Target, a protein-tyrosine-phosphatase from Chloroflexota: MLVEPPFGRLPIFLEDVLGRLLTQRLVPVLAHPERNIEFQRKPKRLEQLVEEGAVVQIASGSLTGQYGDEARKTAEQFILQGMAHVVASEMHANTPPRSPILSDSFSVVTKLIGEKSSIDLFETNPRMLLEGRLP

Starting minibinder: PKLLTKDEAKAANKEVGMEVKGEYLAEYEAYLKENGASPEEIERQLKMLADMADMGIKMLSEMADN

Modelled complex:
């Protein structure tokens, strides 16, 4: 039961859902938390979810500024703090994406954490998840 | 742990999220009624809660490819 009115309580909702998913041995993937004001304002809430087993997927558009400066800054911070596991593009672009390592967002992440770690976020970890493996 | 396909994992995430959403809505509606909220206020508050829950479910169900 919620103690207070539930508005602004998205991280609490996700903690409850994540707990049930983990009890069922399912791995939750959280898409683009860097675009959400509650995780922007309280990044510790995301860290707690990651510690509980959540996989975090950053939108590549956040890194290129497509979703604004706050989303970009937050995406970079999550990556620097080791709270991000995957960088992915959105499916609604009608232009097929090029190789992830040729993208502008890959260059951004490479400058932040080095090429080996950047490859993990853009290629290795996404491939593992598609194969049903944990990064 | 059992390995699921991408589609199976997304469906399970959505199903669990909808279960929690339903519980939140039922509990909050009972709370609002117990505290004398008008039908209009109840509808408004439940919509806000449902919108929040739907955002969370979308975050769990959405997976973009590179």

All structures and binding effects here were computed rather than measured, and may be mistaken.

## Variant 1: Leu60→Val + Glu62→Trp

The binder was modified through Leu60→Val + Glu62→Trp, and its predicted affinity fell sharply. In helix 2, Leu60 had rested on the target's Leu14, Val17 and Leu30, while Glu62 hydrogen-bonded to target His32. No reliable pose emerged. Valine may have been too short for that hydrophobic patch, or tryptophan a poor substitute for the carboxylate. The starting design remained the baseline.

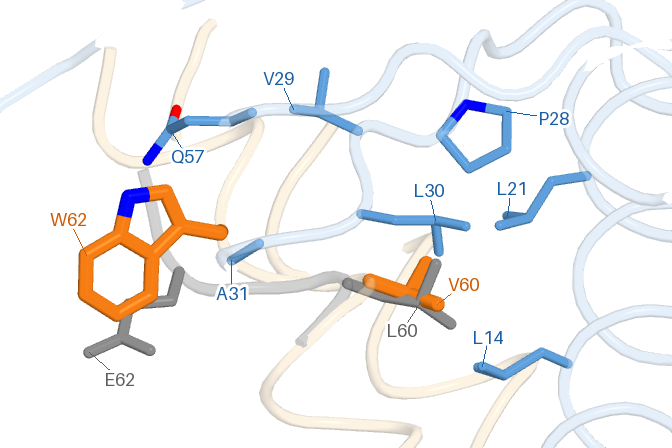
Leu60→Val + Glu62→Trp near target Leu14, Leu30 and Ala31, with old side chains gray, new ones orange and target residues blue. The close-ups each come from a single predicted structure, whose polar contacts are dashed; the description keeps to bonds found in a majority of the models.

## Variant 2: Gly17→Leu + Glu19→Asp + Lys21→Tyr

With these mutations, the binder was expected to bind much worse. The original helix 1 residues only grazed the target, Gly17 at Phe13 and Val17, Glu19 at Arg20, and Lys21 at Phe13. The variant could not be placed with confidence, perhaps because leucine or tyrosine crowded Phe13.

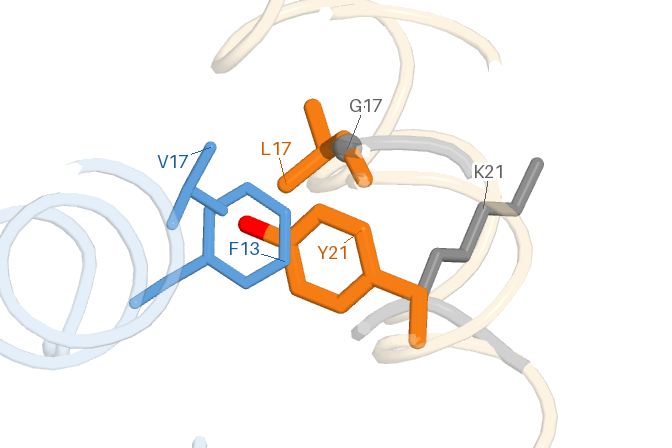
Gly17→Leu and Lys21→Tyr overlaid on the earlier pose, beside target Phe13 and Val17.

## Variant 3: Val20→Met + Tyr24→Glu + Asp65→Asn

This variant was predicted to perform far below the baseline, and its binding mode was uncertain. Binder Val20 had nestled against target Phe13, Val17 and Arg20. Tyr24 had lain against target Phe13 and hydrogen-bonded to Asp16, so glutamate plausibly traded an aromatic contact for charge repulsion. Near the binder's C-terminus, Asp65 had made backbone hydrogen bonds with target Ser89, which asparagine could in principle retain.

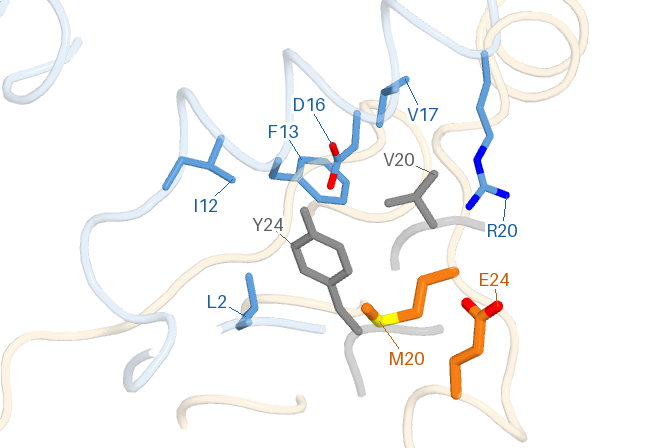
Tyr24→Glu and Val20→Met superposed on the earlier pose, with target Phe13, Asp16, Val17 and Arg20.

## Variant 4: Gly17→His + Met52→His

Gly17→His + Met52→His was evaluated, and modelled binding was much weaker than the baseline's. In helix 2, Met52 had contacted target Arg9, Leu10 and Phe13, a largely nonpolar surface that probably suited a flexible thioether better than a polar ring. Histidine also added bulk where Gly17 had skimmed the target. With no dependable pose, the cause stayed open.

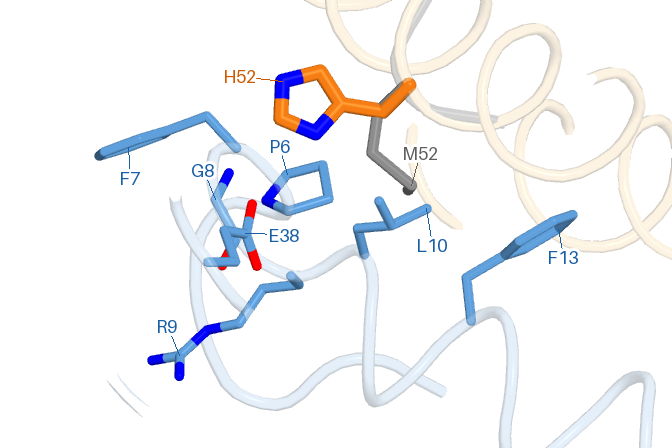
Met52→His laid onto the earlier pose, near target Arg9, Leu10 and Phe13.

## Variant 5: Lys6→Val + Met59→Val

These mutations severely compromised predicted affinity and left no credible pose. Binder Lys6 had no stable target contact, whereas Met59 touched target Pro33 and Phe39 and shared a backbone hydrogen bond with Ala31. Valine is short and less comfortable in a helix, making position 59 the likelier, though unproven, source of the loss.

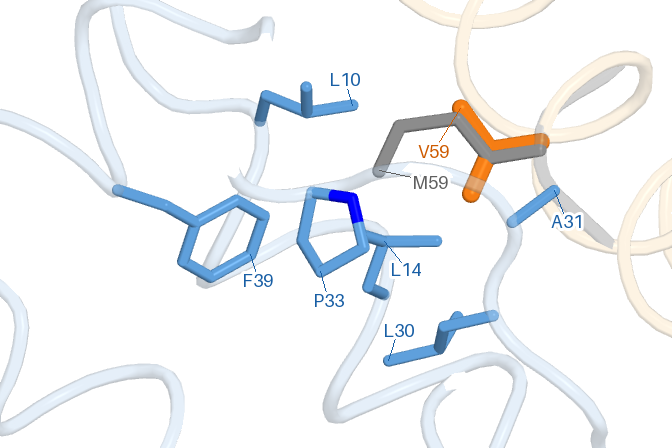
Met59→Val placed on the earlier pose, with target Ala31, Pro33 and Phe39.

## Variant 6: Tyr24→His + Tyr28→Leu

In this variant, the modelled interaction was strongly disfavoured, and no pose was trustworthy. Histidine may have been too short to reproduce binder Tyr24's hydrogen bond to target Asp16. Leucine removed the ring that Tyr28 had set against target Pro5 and Pro6, and prolines generally pair well with aromatic faces.

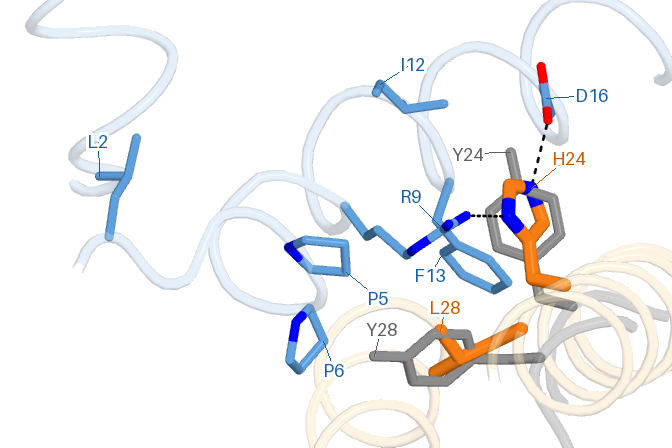
Tyr24→His + Tyr28→Leu beside target Pro5, Pro6, Phe13 and Asp16.

## Variant 7: Ala9→Gln + Gln45→Tyr

Through Ala9→Gln + Gln45→Tyr, the binder's predicted affinity rose greatly. Neither original residue had engaged the target consistently. Now Gln9 in helix 1 reached target Pro28, and Tyr45 in helix 2 lay against target Val3 and Pro6.

The pose shifted. Binder Pro1 and Lys2 met target Leu134 and Leu26, respectively, and Tyr28 hydrogen-bonded to the backbone of target Glu4. Binder Met59 let go of Ala31 and Pro33, and Glu62 lost its bond to His32. The longer side chains apparently supported a better overall fit, though neither could be credited alone. This became the baseline.

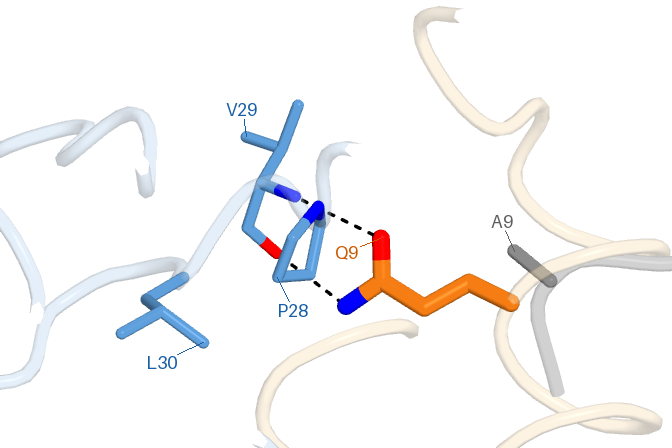
Ala9→Gln near target Pro28, Val29 and Leu30, with the old binder laid onto the new pose.

## Variant 8: Leu4→Phe + Glu62→Ile

With these mutations, the binder was expected to bind worse. In the N-terminal loop, Leu4 had touched target Leu26 and Val27 and formed a backbone hydrogen bond with Val27. Phe4 retained only Leu26. Binder Ile62 contacted target Ala31, where glutamate had merely brushed His32.

The pose moved and made some new contacts, but binder Pro1 left target Arg25 and Leu134, and Lys2 lost its backbone bond to Arg25. Loosening of this loop probably outweighed the gains.

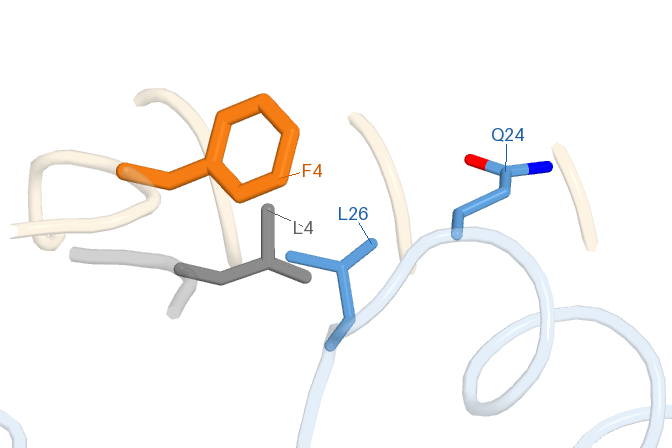
Leu4→Phe beside target Gln24 and Leu26, with the old binder superposed on the new pose.

## Variant 9: Met59→Gln

The Met59→Gln variant was predicted to outperform the baseline. In the shifted pose, binder Met59 had leaned on target Leu10, whereas glutamine only grazed Leu14 and Asn36. Elsewhere, binder Val20 gained target Asp16 and Val16 lost target Leu21. These contacts did not clearly explain the improvement, although a polar, helix-friendly residue may have suited the spot near Asn36. The mutation was carried forward.

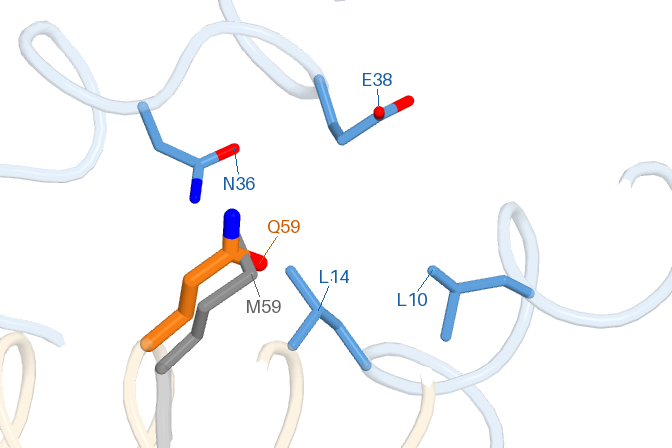
Met59→Gln among target Leu10, Leu14, Asn36 and Glu38.

## Variant 10: Leu3→Ile + Asn13→Gln + Ile57→Met

On evaluation, this binder had stronger modelled binding than the baseline. Its Ile3 kept leucine's contacts with target Leu129, Gly132 and Leu134 and added Arg133. Gln13, like asparagine, only skimmed target Val17, Leu18 and Leu21, and Met57 stayed on target Phe13. Binder Lys2 and Met48 lost touch with target Leu26 and Pro6, respectively.

A snugger loop may have helped, as may the greater helix preference of glutamine and methionine. The whole set entered the baseline.

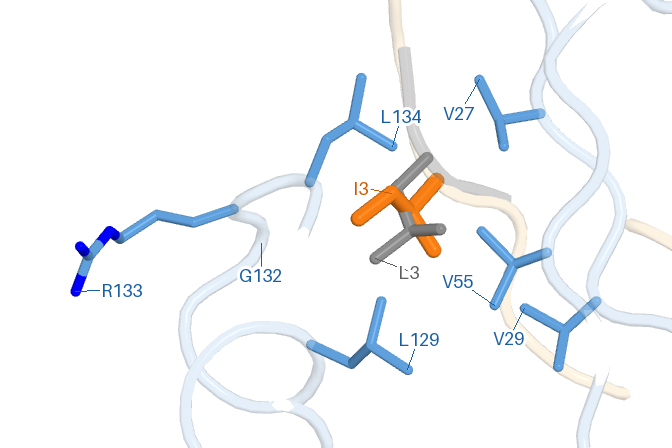
Leu3→Ile against target Leu129, Gly132, Arg133 and Leu134.

## Variant 11: Pro1→Glu + Tyr31→Ile

These mutations heavily compromised predicted affinity. Binder Pro1 had sat against target Arg25 and Leu134, but glutamate kept only Arg25, without forming a salt bridge. Ile31 lost the tyrosine's light touch on target Leu2, Val3 and Pro5. The pose shifted, separating binder Ile3, Ala12 and Val20 from target Gly132, Leu21 and Asp16, respectively. Changes at the edges seemed to have unsettled the centre.

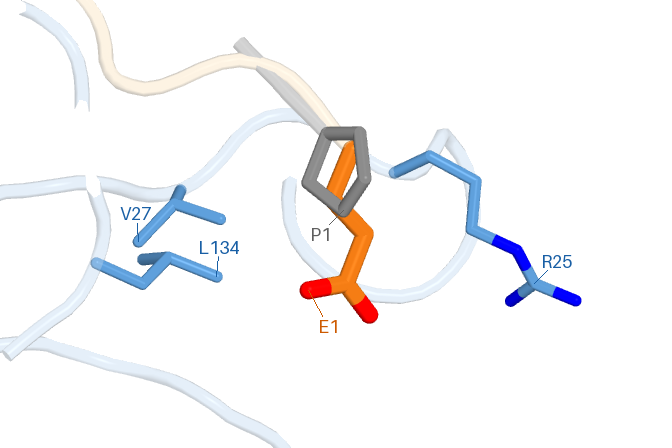
Pro1→Glu near target Arg25, Val27 and Leu134.

## Variant 12: Ala12→Gly + Glu23→Tyr + Met63→Phe

Here the computed interaction was strongly disfavoured. Binder Gly12 lacked the methyl group that had pressed on target Leu21, and Tyr23 gave up the salt bridge to target Arg20. Binder Met63 had by now taken up Met59's former contacts with target Pro33 and Phe39 and its backbone bond to Ala31. Phenylalanine kept that packing and reached Leu14 and Asn36, but lost the bond. The extra contact apparently could not offset these losses.

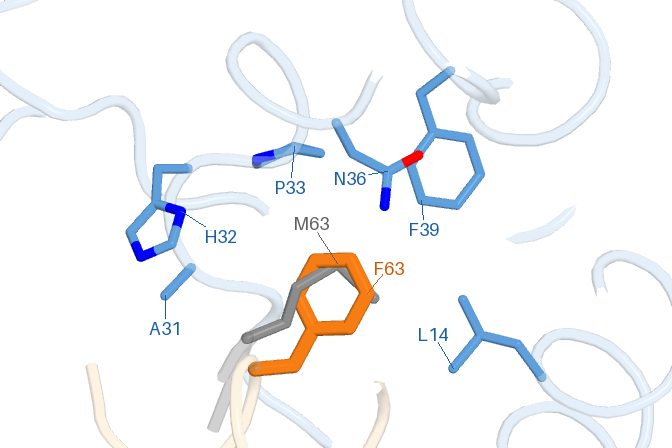
Met63→Phe with target Leu14, Ala31, Pro33, Asn36 and Phe39.

## Variant 13: Val20→Trp + Tyr24→Phe + Tyr31→His

With the binder modified in this way, predicted affinity dropped steeply and its placement became unreliable. Binder Tyr24 had been hydrogen-bonding to target Asp16 and the Arg9 backbone, which phenylalanine, lacking the hydroxyl, could not do. Tryptophan may have overfilled Val20's site among target Phe13, Asp16, Val17 and Arg20. Histidine also replaced the peripheral Tyr31.

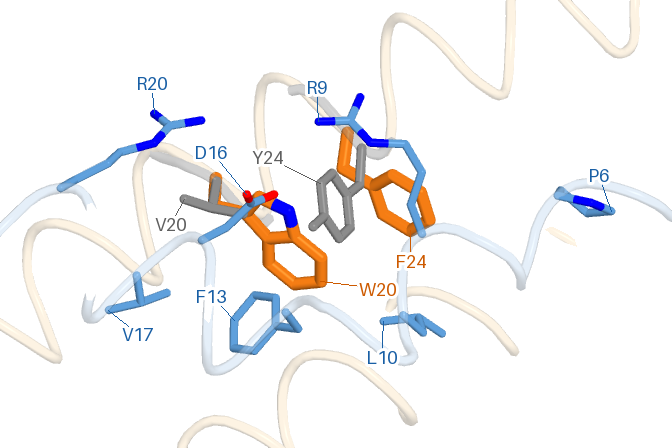
Tyr24→Phe and Val20→Trp overlaid on the earlier pose, with target Arg9, Phe13, Asp16 and Arg20.

## Variant 14: Gln9→Met + Tyr31→Ala

If these mutations were made, binding was expected to be far worse. Binder Met9 still touched target Pro28 but lacked the amide that had hydrogen-bonded to the Val29 backbone. Ala31 no longer reached the target's N-terminus. Binder Ala12 also lost target Leu21, while Asp65 gained a backbone bond to target His32. The missing amide offered one explanation, but every Tyr31 replacement so far had also accompanied a large loss.

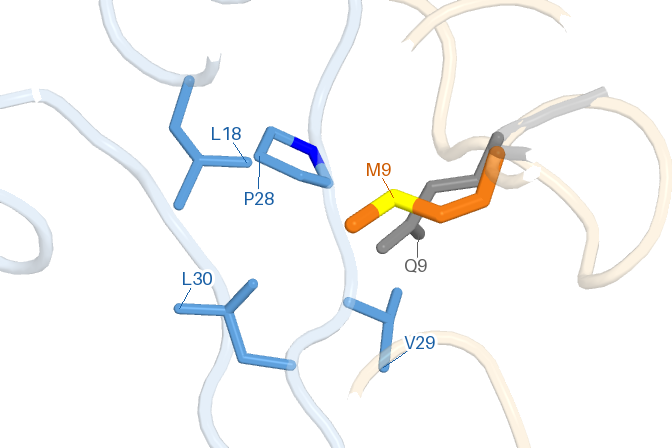
Gln9→Met beside target Pro28, Val29 and Leu30.

## Variant 15: Glu27→Trp + Glu41→Ile

This variant was predicted to perform about on par with the baseline. Binder Trp27 exchanged a salt bridge with target Arg9 for contact with target Pro6, perhaps an even trade. Position 41 made no lasting target contact with either side chain. The baseline was retained.

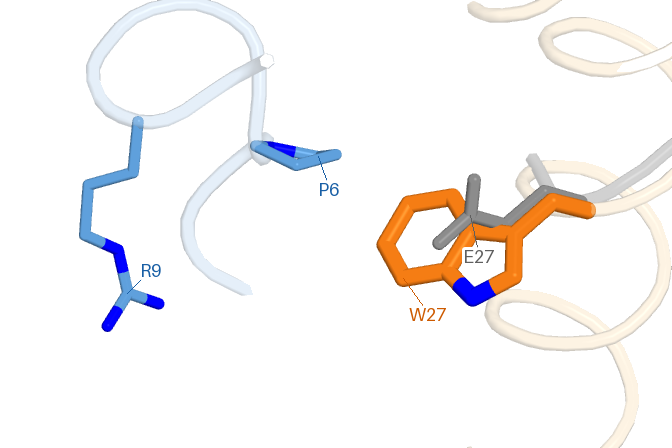
Glu27→Trp with target Pro6 and Arg9.

## Variant 16: Tyr24→Trp + Glu27→Asp + Leu60→Phe

When evaluated, this binder showed much weaker predicted binding and no convincing pose. Tryptophan probably could not match binder Tyr24's hydrogen-bond geometry, and the shorter Asp27 may have missed target Arg9. Phenylalanine may have been too bulky where Leu60 had fitted against target Leu14, Val17 and Leu18.

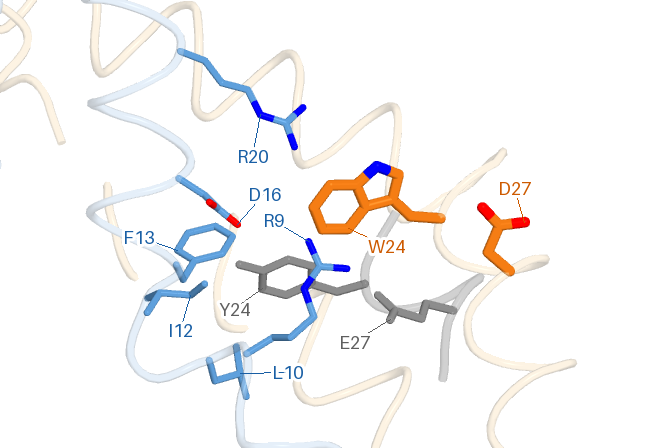
Tyr24→Trp and Glu27→Asp laid onto the earlier pose, near target Arg9, Phe13 and Asp16.

## The resulting design

The best design was variant 10, carrying Leu3→Ile + Ala9→Gln + Asn13→Gln + Gln45→Tyr + Ile57→Met + Met59→Gln. Its interface was modelled with confidence, and its predicted binding far exceeded the starting design's.

Final sequence: PKILTKDEQKAAQKEVGMEVKGEYLAEYEAYLKENGASPEEIERYLKMLADMADMGMKQLSEMADN

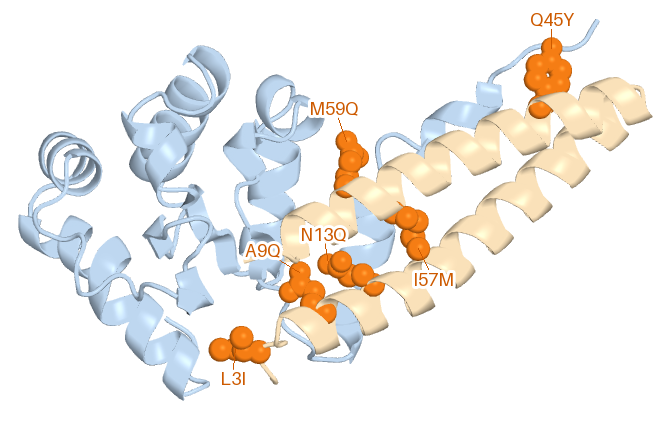
The whole final complex, with the target pale blue, the binder pale orange and side chains differing from the start as orange spheres.

## What the predictions favoured

The predictions favoured nonpolar side chains along the target surface running from Leu10 through Phe13 and Val17 to Leu21. Binder Ala12, Val16, Val20, Leu49, Met52, Met57 and Leu60 covered it, while Met63 met target Pro33 and Phe39. At the binder's N-terminus, Pro1, Ile3 and Leu4 supplied compact hydrophobic contacts, and Lys2 and Leu4 bonded through their backbones to the target's Arg25–Val27 stretch.

The preferred polar groups had specific partners: binder Tyr24 with target Asp16 and the Arg9 backbone, Gln9 with the Val29 backbone, and Glu23 with Arg20. Glu27's salt bridge to target Arg9 appeared exchangeable. Tyrosines at binder positions 28, 31 and 45 were retained, although Tyr45 was not among the final steady contacts. In the final pose, glutamine was preferred to methionine at 59, the only mutation tested alone.

The predictions argued against replacing binder Tyr24 or Tyr31, resizing Leu60, enlarging Gly17 or Val20, and disturbing the N-terminal loop's backbone pairing. Each warning came from combined mutations, so none was established for a single residue.